The target is a HEAT repeat domain-containing protein from Nitrospirales: MYIKTDPKNSEGSSRTLLFHQDPDIRLDAALQLGGDTNRIADQRLALEALTTALEDPCSTVQEAVLQSLMRMSVKNG

The starting binder is an antibody Fv: VH: EVQLQQSGAELVKPGASVKLSCTASGFSVRITLMHWVKQRPEQGLEWIGRILPLLNVIKYDPKFQGKATITADTSSNTAYLQLSSLTSEDTAVYYCARSGPNAYWGQGTTLTVSS VL: DIVLTQSQKFMSTSVGDRVSVTCKASQNLYRKVAWYQQKPGQSPKALIYSVSYRQSGVPDRFTGSGSGTDFTLTISNVQSEDLAEYFCQQSYGFPYTFGGGTKLEIK

Folding the sequences together gives this model.
Amino acid sequence: MYIKTDPKNSEGSSRTLLFHQDPDIRLDAALQLGGDTNRIADQRLALEALTTALEDPCSTVQEAVLQSLMRMSVKNG
Amino acid sequence: EVQLQQSGAELVKPGASVKLSCTASGFSVRITLMHWVKQRPEQGLEWIGRILPLLNVIKYDPKFQGKATITADTSSNTAYLQLSSLTSEDTAVYYCARSGPNAYWGQGTTLTVSS
Amino acid sequence: DIVLTQSQKFMSTSVGDRVSVTCKASQNLYRKVAWYQQKPGQSPKALIYSVSYRQSGVPDRFTGSGSGTDFTLTISNVQSEDLAEYFCQQSYGFPYTFGGGTKLEIK
Repeated sequence: MYIKTDPKNSEGSSRTLLFHQDPDIRLDAALQLGGDTNRIADQRLALEALTTALEDPCSTVQEAVLQSLMRMSVKNG
Repeated sequence: EVQLQQSGAELVKPGASVKLSCTASGFSVRITLMHWVKQRPEQGLEWIGRILPLLNVIKYDPKFQGKATITADTSSNTAYLQLSSLTSEDTAVYYCARSGPNAYWGQGTTLTVSS
Repeated sequence: DIVLTQSQKFMSTSVGDRVSVTCKASQNLYRKVAWYQQKPGQSPKALIYSVSYRQSGVPDRFTGSGSGTDFTLTISNVQSEDLAEYFCQQSYGFPYTFGGGTKLEIK
């Protein structure tokens, strides 16, 4: 269910998180963006999208966004 | 109950700097995307920028780059807007706000820049 | 910058009427639209986010609709306390921008 759409990179997941109509698909994108990556460009894209998505209308998406941001804050800490 | 309490009105001279404050109650500023907005009768509402204190992520309208500095102090649950090199064009009401599903605006701070 | 145009600067209506405030964007906003109410002498109050979601405590007579570049705030059964200026706002692209406002007068 949550994997019907499979964004292949941070750019695709960021667009999905910000613009997809289905909150389950947005939730999956939020979790994917919070995942580990060694690419600095991917980290920057993920941070921008997750920060913007803190105001998502769906509470489960909001929670996933915050969890991913908090994971990123610990790694950078 | 959610509240955003802004600092009091300021009367300042051109060339000075001012730091406006916005203290939250009922939620944590640290994990909230906080915005600053300028309002003048002729120019309407202008978004200045936003901060996410958790990661110190800040975004500005390019028109306010160099004019405005947005910061936050998570220990006091307070966001700040500093305005530098003040001119008469900076005379306005300044609001802090959170947006999205639980949006709320502070009461505003009137800044008057007069010689 | 994304321009938001509220073509009616002033609107007059009567208690009990239905009124629609329009907002036209210079590009697709992908549902990143909010509406605010500002009563005389007060700070803005949030009404609608993401096109059509009402903020908590906002009466059901306020509804938002639209897509693409065309968005509408509809006030049904207008009440005297709805005397205010109404602004649309986009959060699709930086910088975020506001419409110029529509002042609603109650006859």

The site is mostly helical. On the target, Leu47, Leu54, Leu66, Leu69 and Met70 offer greasy surface near the polar Thr51, Thr52 and Glu55, while Phe19 and a loop residue, Pro57, face the light chain. Antibody residues are labelled heavy-chain or light-chain and numbered sequentially along each chain.

All structures and effects here are computed, with each outcome resting on a predicted interface rather than a measurement. Every variant is built on the running best and compared with it.

What happens with heavy-chain Leu33→Trp and light-chain Tyr49→Arg? The leucine rests against target Thr51, the tyrosine against target Pro57.

Result: The pair is expected to hurt badly. No reliable binding arrangement emerges. Tryptophan may crowd the helix, but either swap could be responsible.

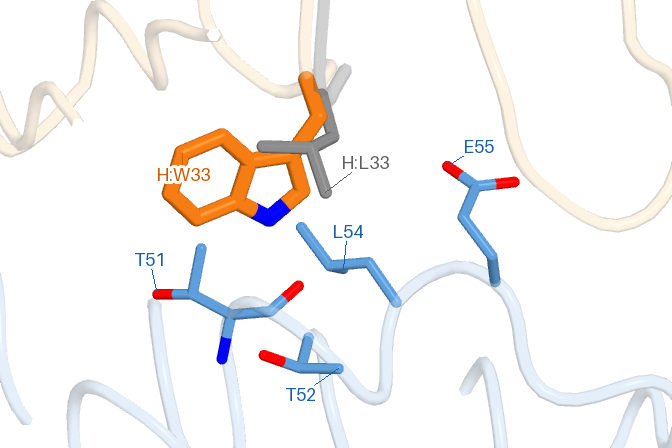
Heavy-chain Leu33→Trp overlaid on the earlier pose near target Thr51 and Glu55, with the old side chain gray, the new orange and target residues blue. Throughout, dashed lines are the polar contacts of just the one model drawn; a bond that most other predictions lack is treated as absent in the text.

How does heavy-chain Arg30→Lys fare? This CDR-H1 arginine only grazes target Met70.

Result: Little change is expected. Lysine makes no lasting target contact, so the position is probably peripheral.

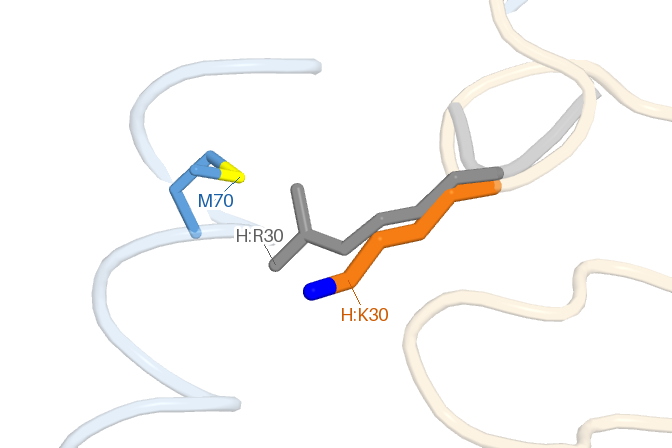
Heavy-chain Arg30→Lys with target Met70.

What about heavy-chain Val57→Leu? This CDR-H2 valine leans on target Leu47.

Result: The swap is expected to be neutral. Leucine keeps that contact, suggesting either hydrophobic side chain will serve.

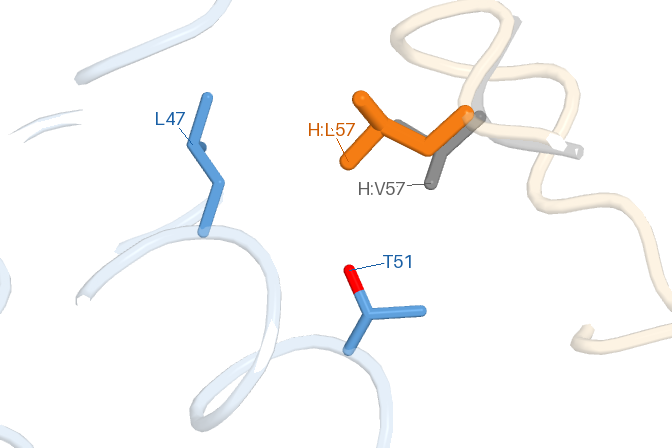
Heavy-chain Val57→Leu with target Leu47 and Thr51.

What follows from heavy-chain Leu33→Phe plus heavy-chain Leu54→Gly? The first leucine meets target Thr51; the second covers target Leu69, Met70 and Ser73.

Result: These swaps are expected to hurt severely, and the binder's placement becomes uncertain. One adds bulk and the other removes a hydrophobic side chain, so this variant cannot separate the causes.

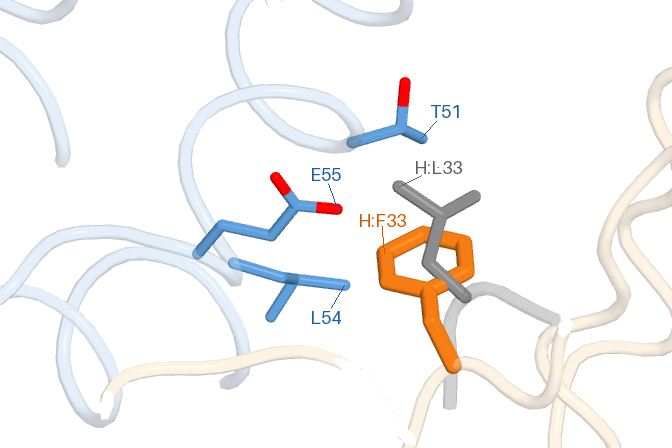
Heavy-chain Leu33→Phe with target Thr51, Leu54 and Glu55.

Does light-chain Phe94→Leu matter? This CDR-L3 ring brushes target Glu48 and Thr52.

Result: It is expected to make no real difference. Leucine has no stable target contact. Light-chain Tyr96 gains a hydrogen bond to target Glu55 while some packing on target Phe19 disappears, shifts that may offset each other.

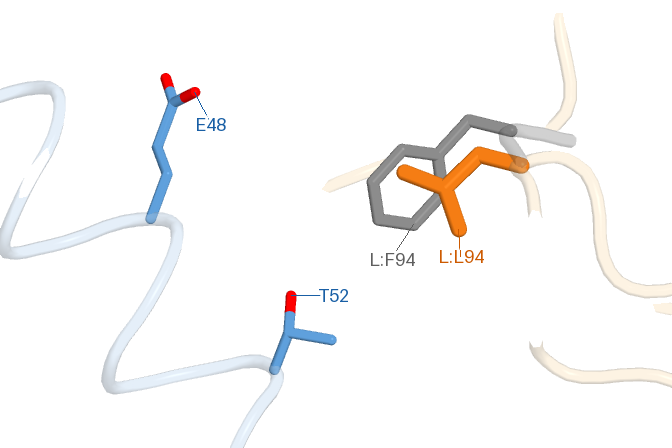
Light-chain Phe94→Leu with target Glu48 and Thr52.

What does heavy-chain Leu33→Phe do alone? The CDR-H1 leucine sits against target Thr51.

Result: By itself, it is expected to hurt greatly, leaving no dependable pose. The space probably fits leucine too closely for a rigid ring. This swap could account for the earlier loss when paired with glycine.

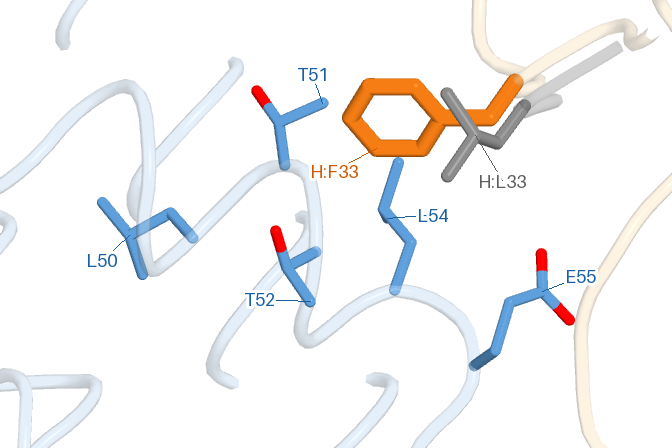
Heavy-chain Leu33→Phe overlaid on the earlier pose near target Thr51, Leu54 and Glu55.

How does heavy-chain Leu54→Tyr compare? This CDR-H2 leucine lies across target Leu69, Met70 and Ser73.

Result: Tyrosine is expected to hurt. It keeps the Met70 contact and hydrogen-bonds to Ser73, but both it and heavy-chain Leu52 lose their packing on target Leu69. The new bond apparently cannot repay the lost hydrophobic fit.

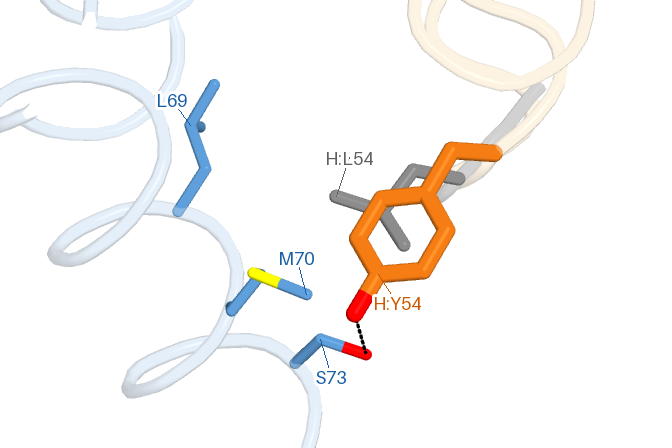
Heavy-chain Leu54→Tyr with target Leu69, Met70 and Ser73.

What comes of heavy-chain Leu52→Phe with heavy-chain Leu55→Phe? The first leucine touches target Thr51, Leu54 and Leu69, the second target Leu47, Leu69 and Ser73.

Result: The combination is expected to hurt a great deal, with no trustworthy complex predicted. The rings may overfill the space around target Leu69, though neither can be blamed individually.

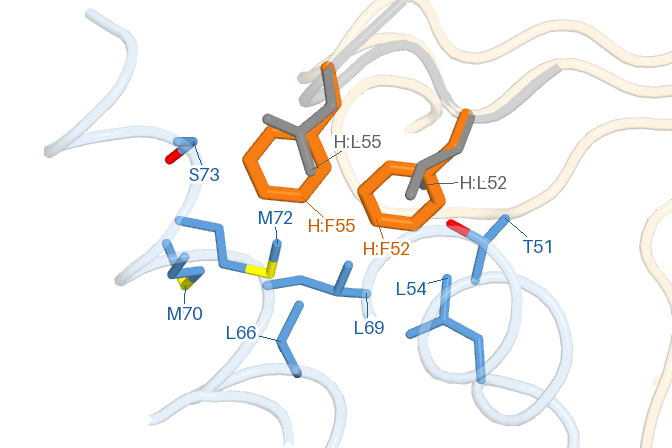
Heavy-chain Leu52→Phe and Leu55→Phe overlaid on the earlier pose near target Thr51, Leu54, Leu69 and Ser73.

What is the effect of heavy-chain Arg50→Glu? This CDR-H2 arginine hydrogen-bonds to target Thr52.

Result: Reversing the charge is expected to hurt sharply, and the binder finds no convincing position. Repulsion from target Glu48 and Glu55 is a plausible cause.

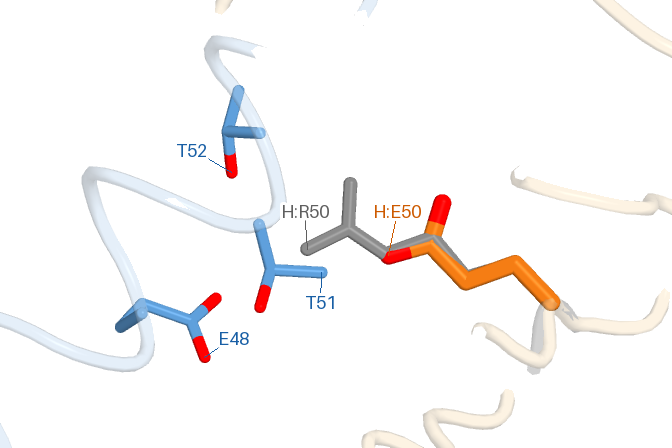
Heavy-chain Arg50→Glu overlaid on the earlier pose near target Glu48, Thr51 and Thr52.

And light-chain Ser50→Asn? This CDR-L2 serine just reaches target Pro57.

Result: The design is expected to hold steady. Asparagine sits more fully against the proline, but that extra contact seems to count for little.

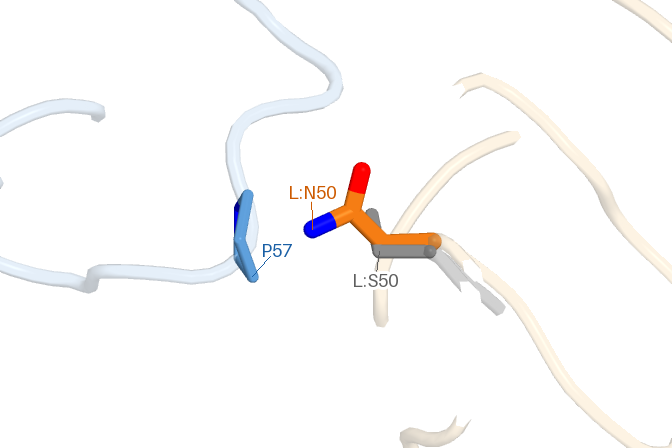
Light-chain Ser50→Asn with target Pro57.

How do heavy-chain Leu33→Met and heavy-chain Gly100→Met fare together? The leucine contacts target Thr51, and the CDR-H3 glycine skims target Glu55.

Result: They are expected to hurt heavily, and the pose becomes unreliable. Methionine may fit poorly in the leucine's space, or find no room where glycine had no side chain.

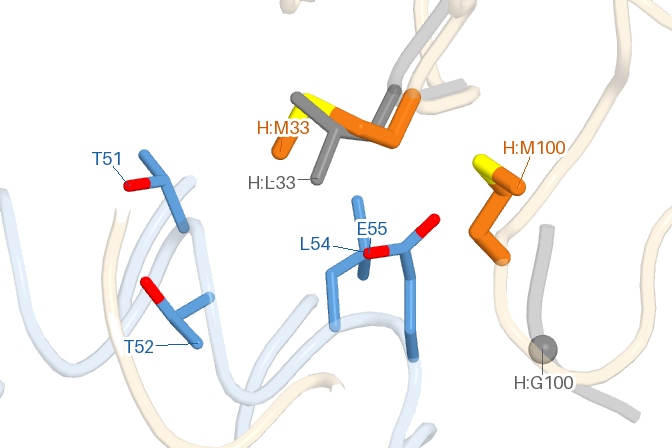
Heavy-chain Leu33→Met and Gly100→Met with target Thr51, Thr52, Leu54 and Glu55.

What about heavy-chain Arg50→Gln with light-chain Tyr92→Ile? Arginine supplies a hydrogen bond to target Thr52, while tyrosine rests on target Phe19.

Result: No clear shift is expected. Glutamine loses the bond and only grazes target Thr51. Isoleucine still meets Phe19, though light-chain Lys32 lets go of target Leu18 and Phe19. At least in this pairing, a neutral polar residue seems able to replace the arginine.

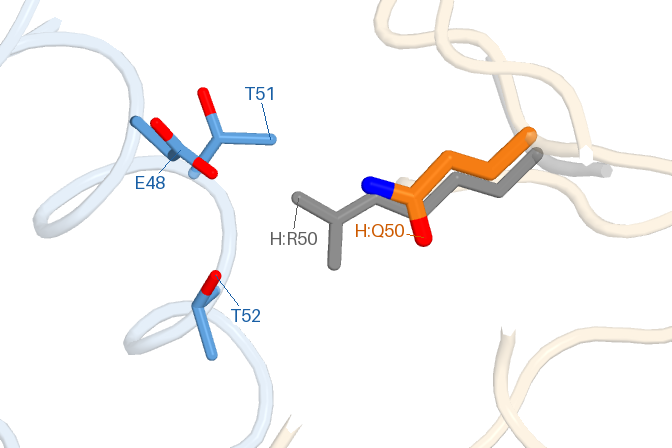
Heavy-chain Arg50→Gln with target Glu48, Thr51 and Thr52.

What does heavy-chain Leu55→Ala do? The leucine nestles against target Leu47, Leu69 and Ser73.

Result: Trimming it is expected to leave things about level. Alanine hardly reaches those residues, but heavy-chain Val57 picks up target Thr51, which may compensate. A well-connected residue is not necessarily essential.

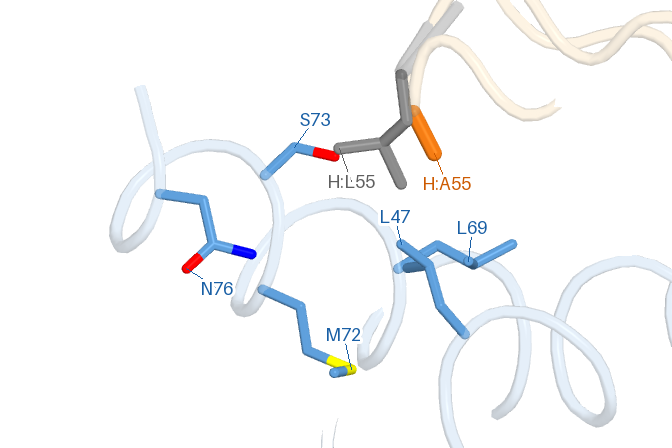
Heavy-chain Leu55→Ala with target Leu47, Leu69 and Ser73.

How does light-chain Tyr30→Leu perform? This CDR-L1 tyrosine lies against target Phe19.

Result: The swap is expected to help, and the variant becomes the running best. Leucine keeps the Phe19 contact, and heavy-chain Pro101 gains one with target Pro57. A smaller hydrophobic side chain may seat the binder better, though the contacts do not settle why.

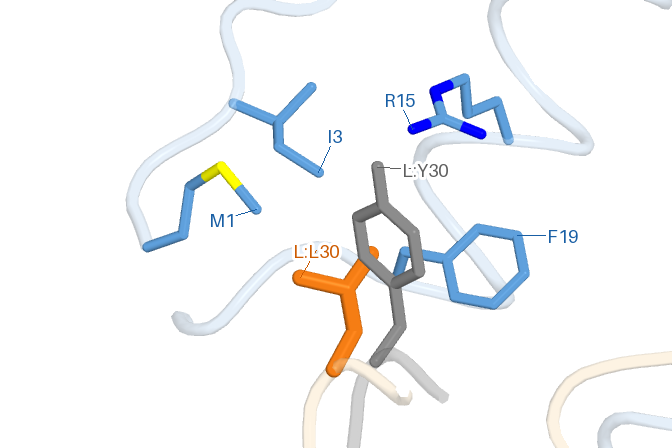
Light-chain Tyr30→Leu with target Met1, Ile3, Arg15 and Phe19.

What follows from heavy-chain Ser99→Met and light-chain Tyr53→Lys? In the running best, the serine hydrogen-bonds to target Glu55 and the tyrosine leans on target Pro57.

Result: Together they are expected to help, and both join light-chain Leu30 in the running best. Each new residue makes only glancing contact with its predecessor's partner, so these contacts do not explain the gain. Lysine might suit the acidic surroundings, but neither swap can take the credit alone.

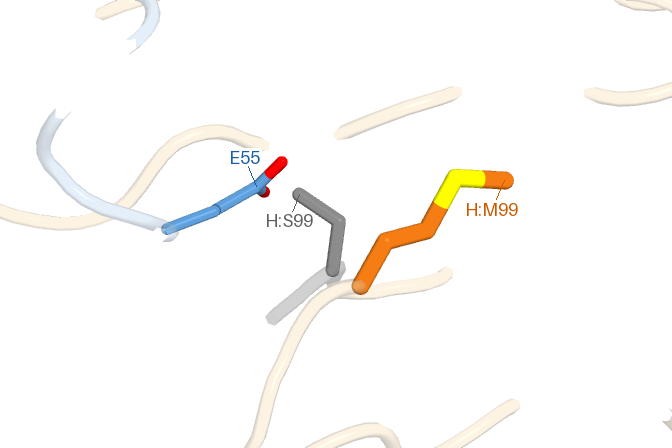
Heavy-chain Ser99→Met with target Glu55.

What happens with heavy-chain Arg50→Leu? The arginine now both packs against target Thr52 and hydrogen-bonds to it.

Result: Leucine is expected to hurt badly, yielding no credible pose. Since glutamine was tolerated without that bond and glutamate was not, the position probably prefers a polar side chain with no negative charge.

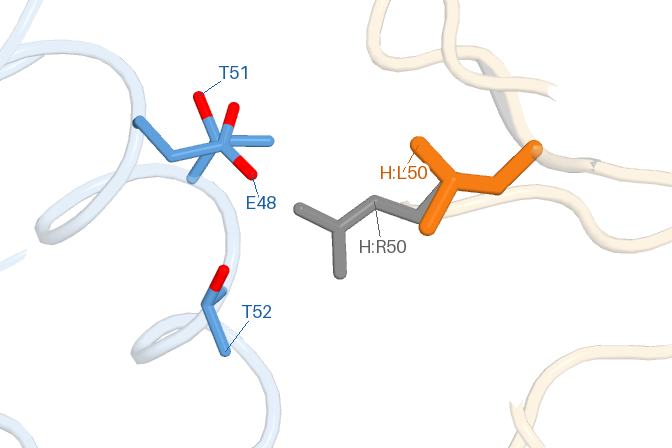
Heavy-chain Arg50→Leu overlaid on the earlier pose near target Glu48, Thr51 and Thr52.

What do heavy-chain Leu52→Ile and heavy-chain Gly100→Ser do? The leucine sits among target Thr51, Leu54 and Leu69, and the glycine lightly touches target Glu55.

Result: The pair is expected to hurt severely, with the binder's position left unresolved. Isoleucine's branching near the backbone could spoil the packing, or serine could crowd the loop; the two remain untangled by any single swap.

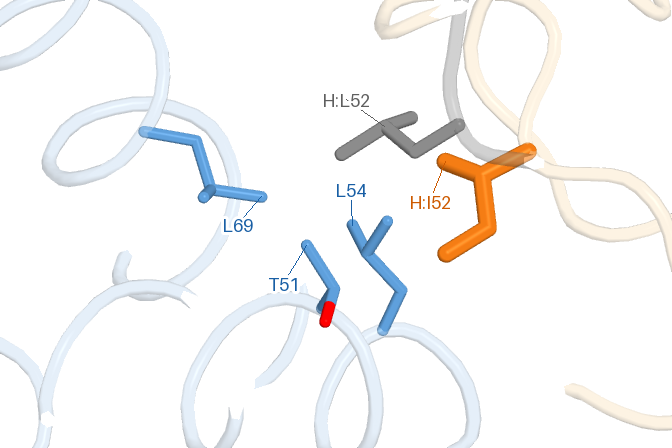
Heavy-chain Leu52→Ile with target Thr51, Leu54 and Leu69.

The overall best carries light-chain Tyr30→Leu, light-chain Tyr53→Lys and heavy-chain Ser99→Met. It is predicted to be far better than the start, with a confidently modelled interface: VH: EVQLQQSGAELVKPGASVKLSCTASGFSVRITLMHWVKQRPEQGLEWIGRILPLLNVIKYDPKFQGKATITADTSSNTAYLQLSSLTSEDTAVYYCARMGPNAYWGQGTTLTVSS VL: DIVLTQSQKFMSTSVGDRVSVTCKASQNLLRKVAWYQQKPGQSPKALIYSVSKRQSGVPDRFTGSGSGTDFTLTISNVQSEDLAEYFCQQSYGFPYTFGGGTKLEIK

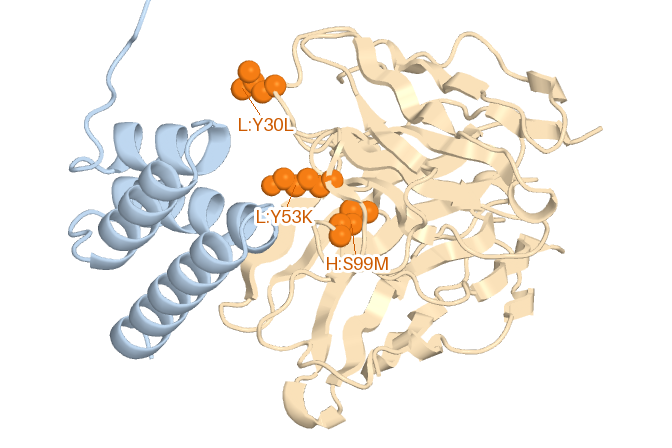
The final complex, with the target pale blue, the binder pale orange and side chains that differ from the start as orange spheres.

So what does this target want? The predictions favor compact hydrophobic side chains against its helices: heavy-chain Leu33 on target Thr51, heavy-chain Leu52 and Leu54 around target Leu69, and heavy-chain Ile31 on target Leu66. Heavy-chain positions 55 and 57 are more forgiving, accepting alanine and leucine respectively.

The target's polar strip appears to suit hydrogen-bond donors and positive charge. In the final model, heavy-chain Arg50 bonds to target Thr52, heavy-chain His35 bonds to target Glu55, and heavy-chain Lys59 forms a salt bridge with target Glu48, though the last two were never varied.

At target Phe19, the predictions favor leucine over tyrosine at light-chain position 30, alongside light-chain Tyr92 and Lys32, the latter also bonding to the backbone of target Leu18. Light-chain Tyr49 and Ser50 cover target Pro57. Heavy-chain Met99 and light-chain Lys53 are supported only as a pair.

The predictions argue against aromatic rings at heavy-chain positions 33 and 54, and against glutamate or leucine at heavy-chain position 50. Heavy-chain Leu52 and Gly100 are safest left alone, although they were only changed in pairs.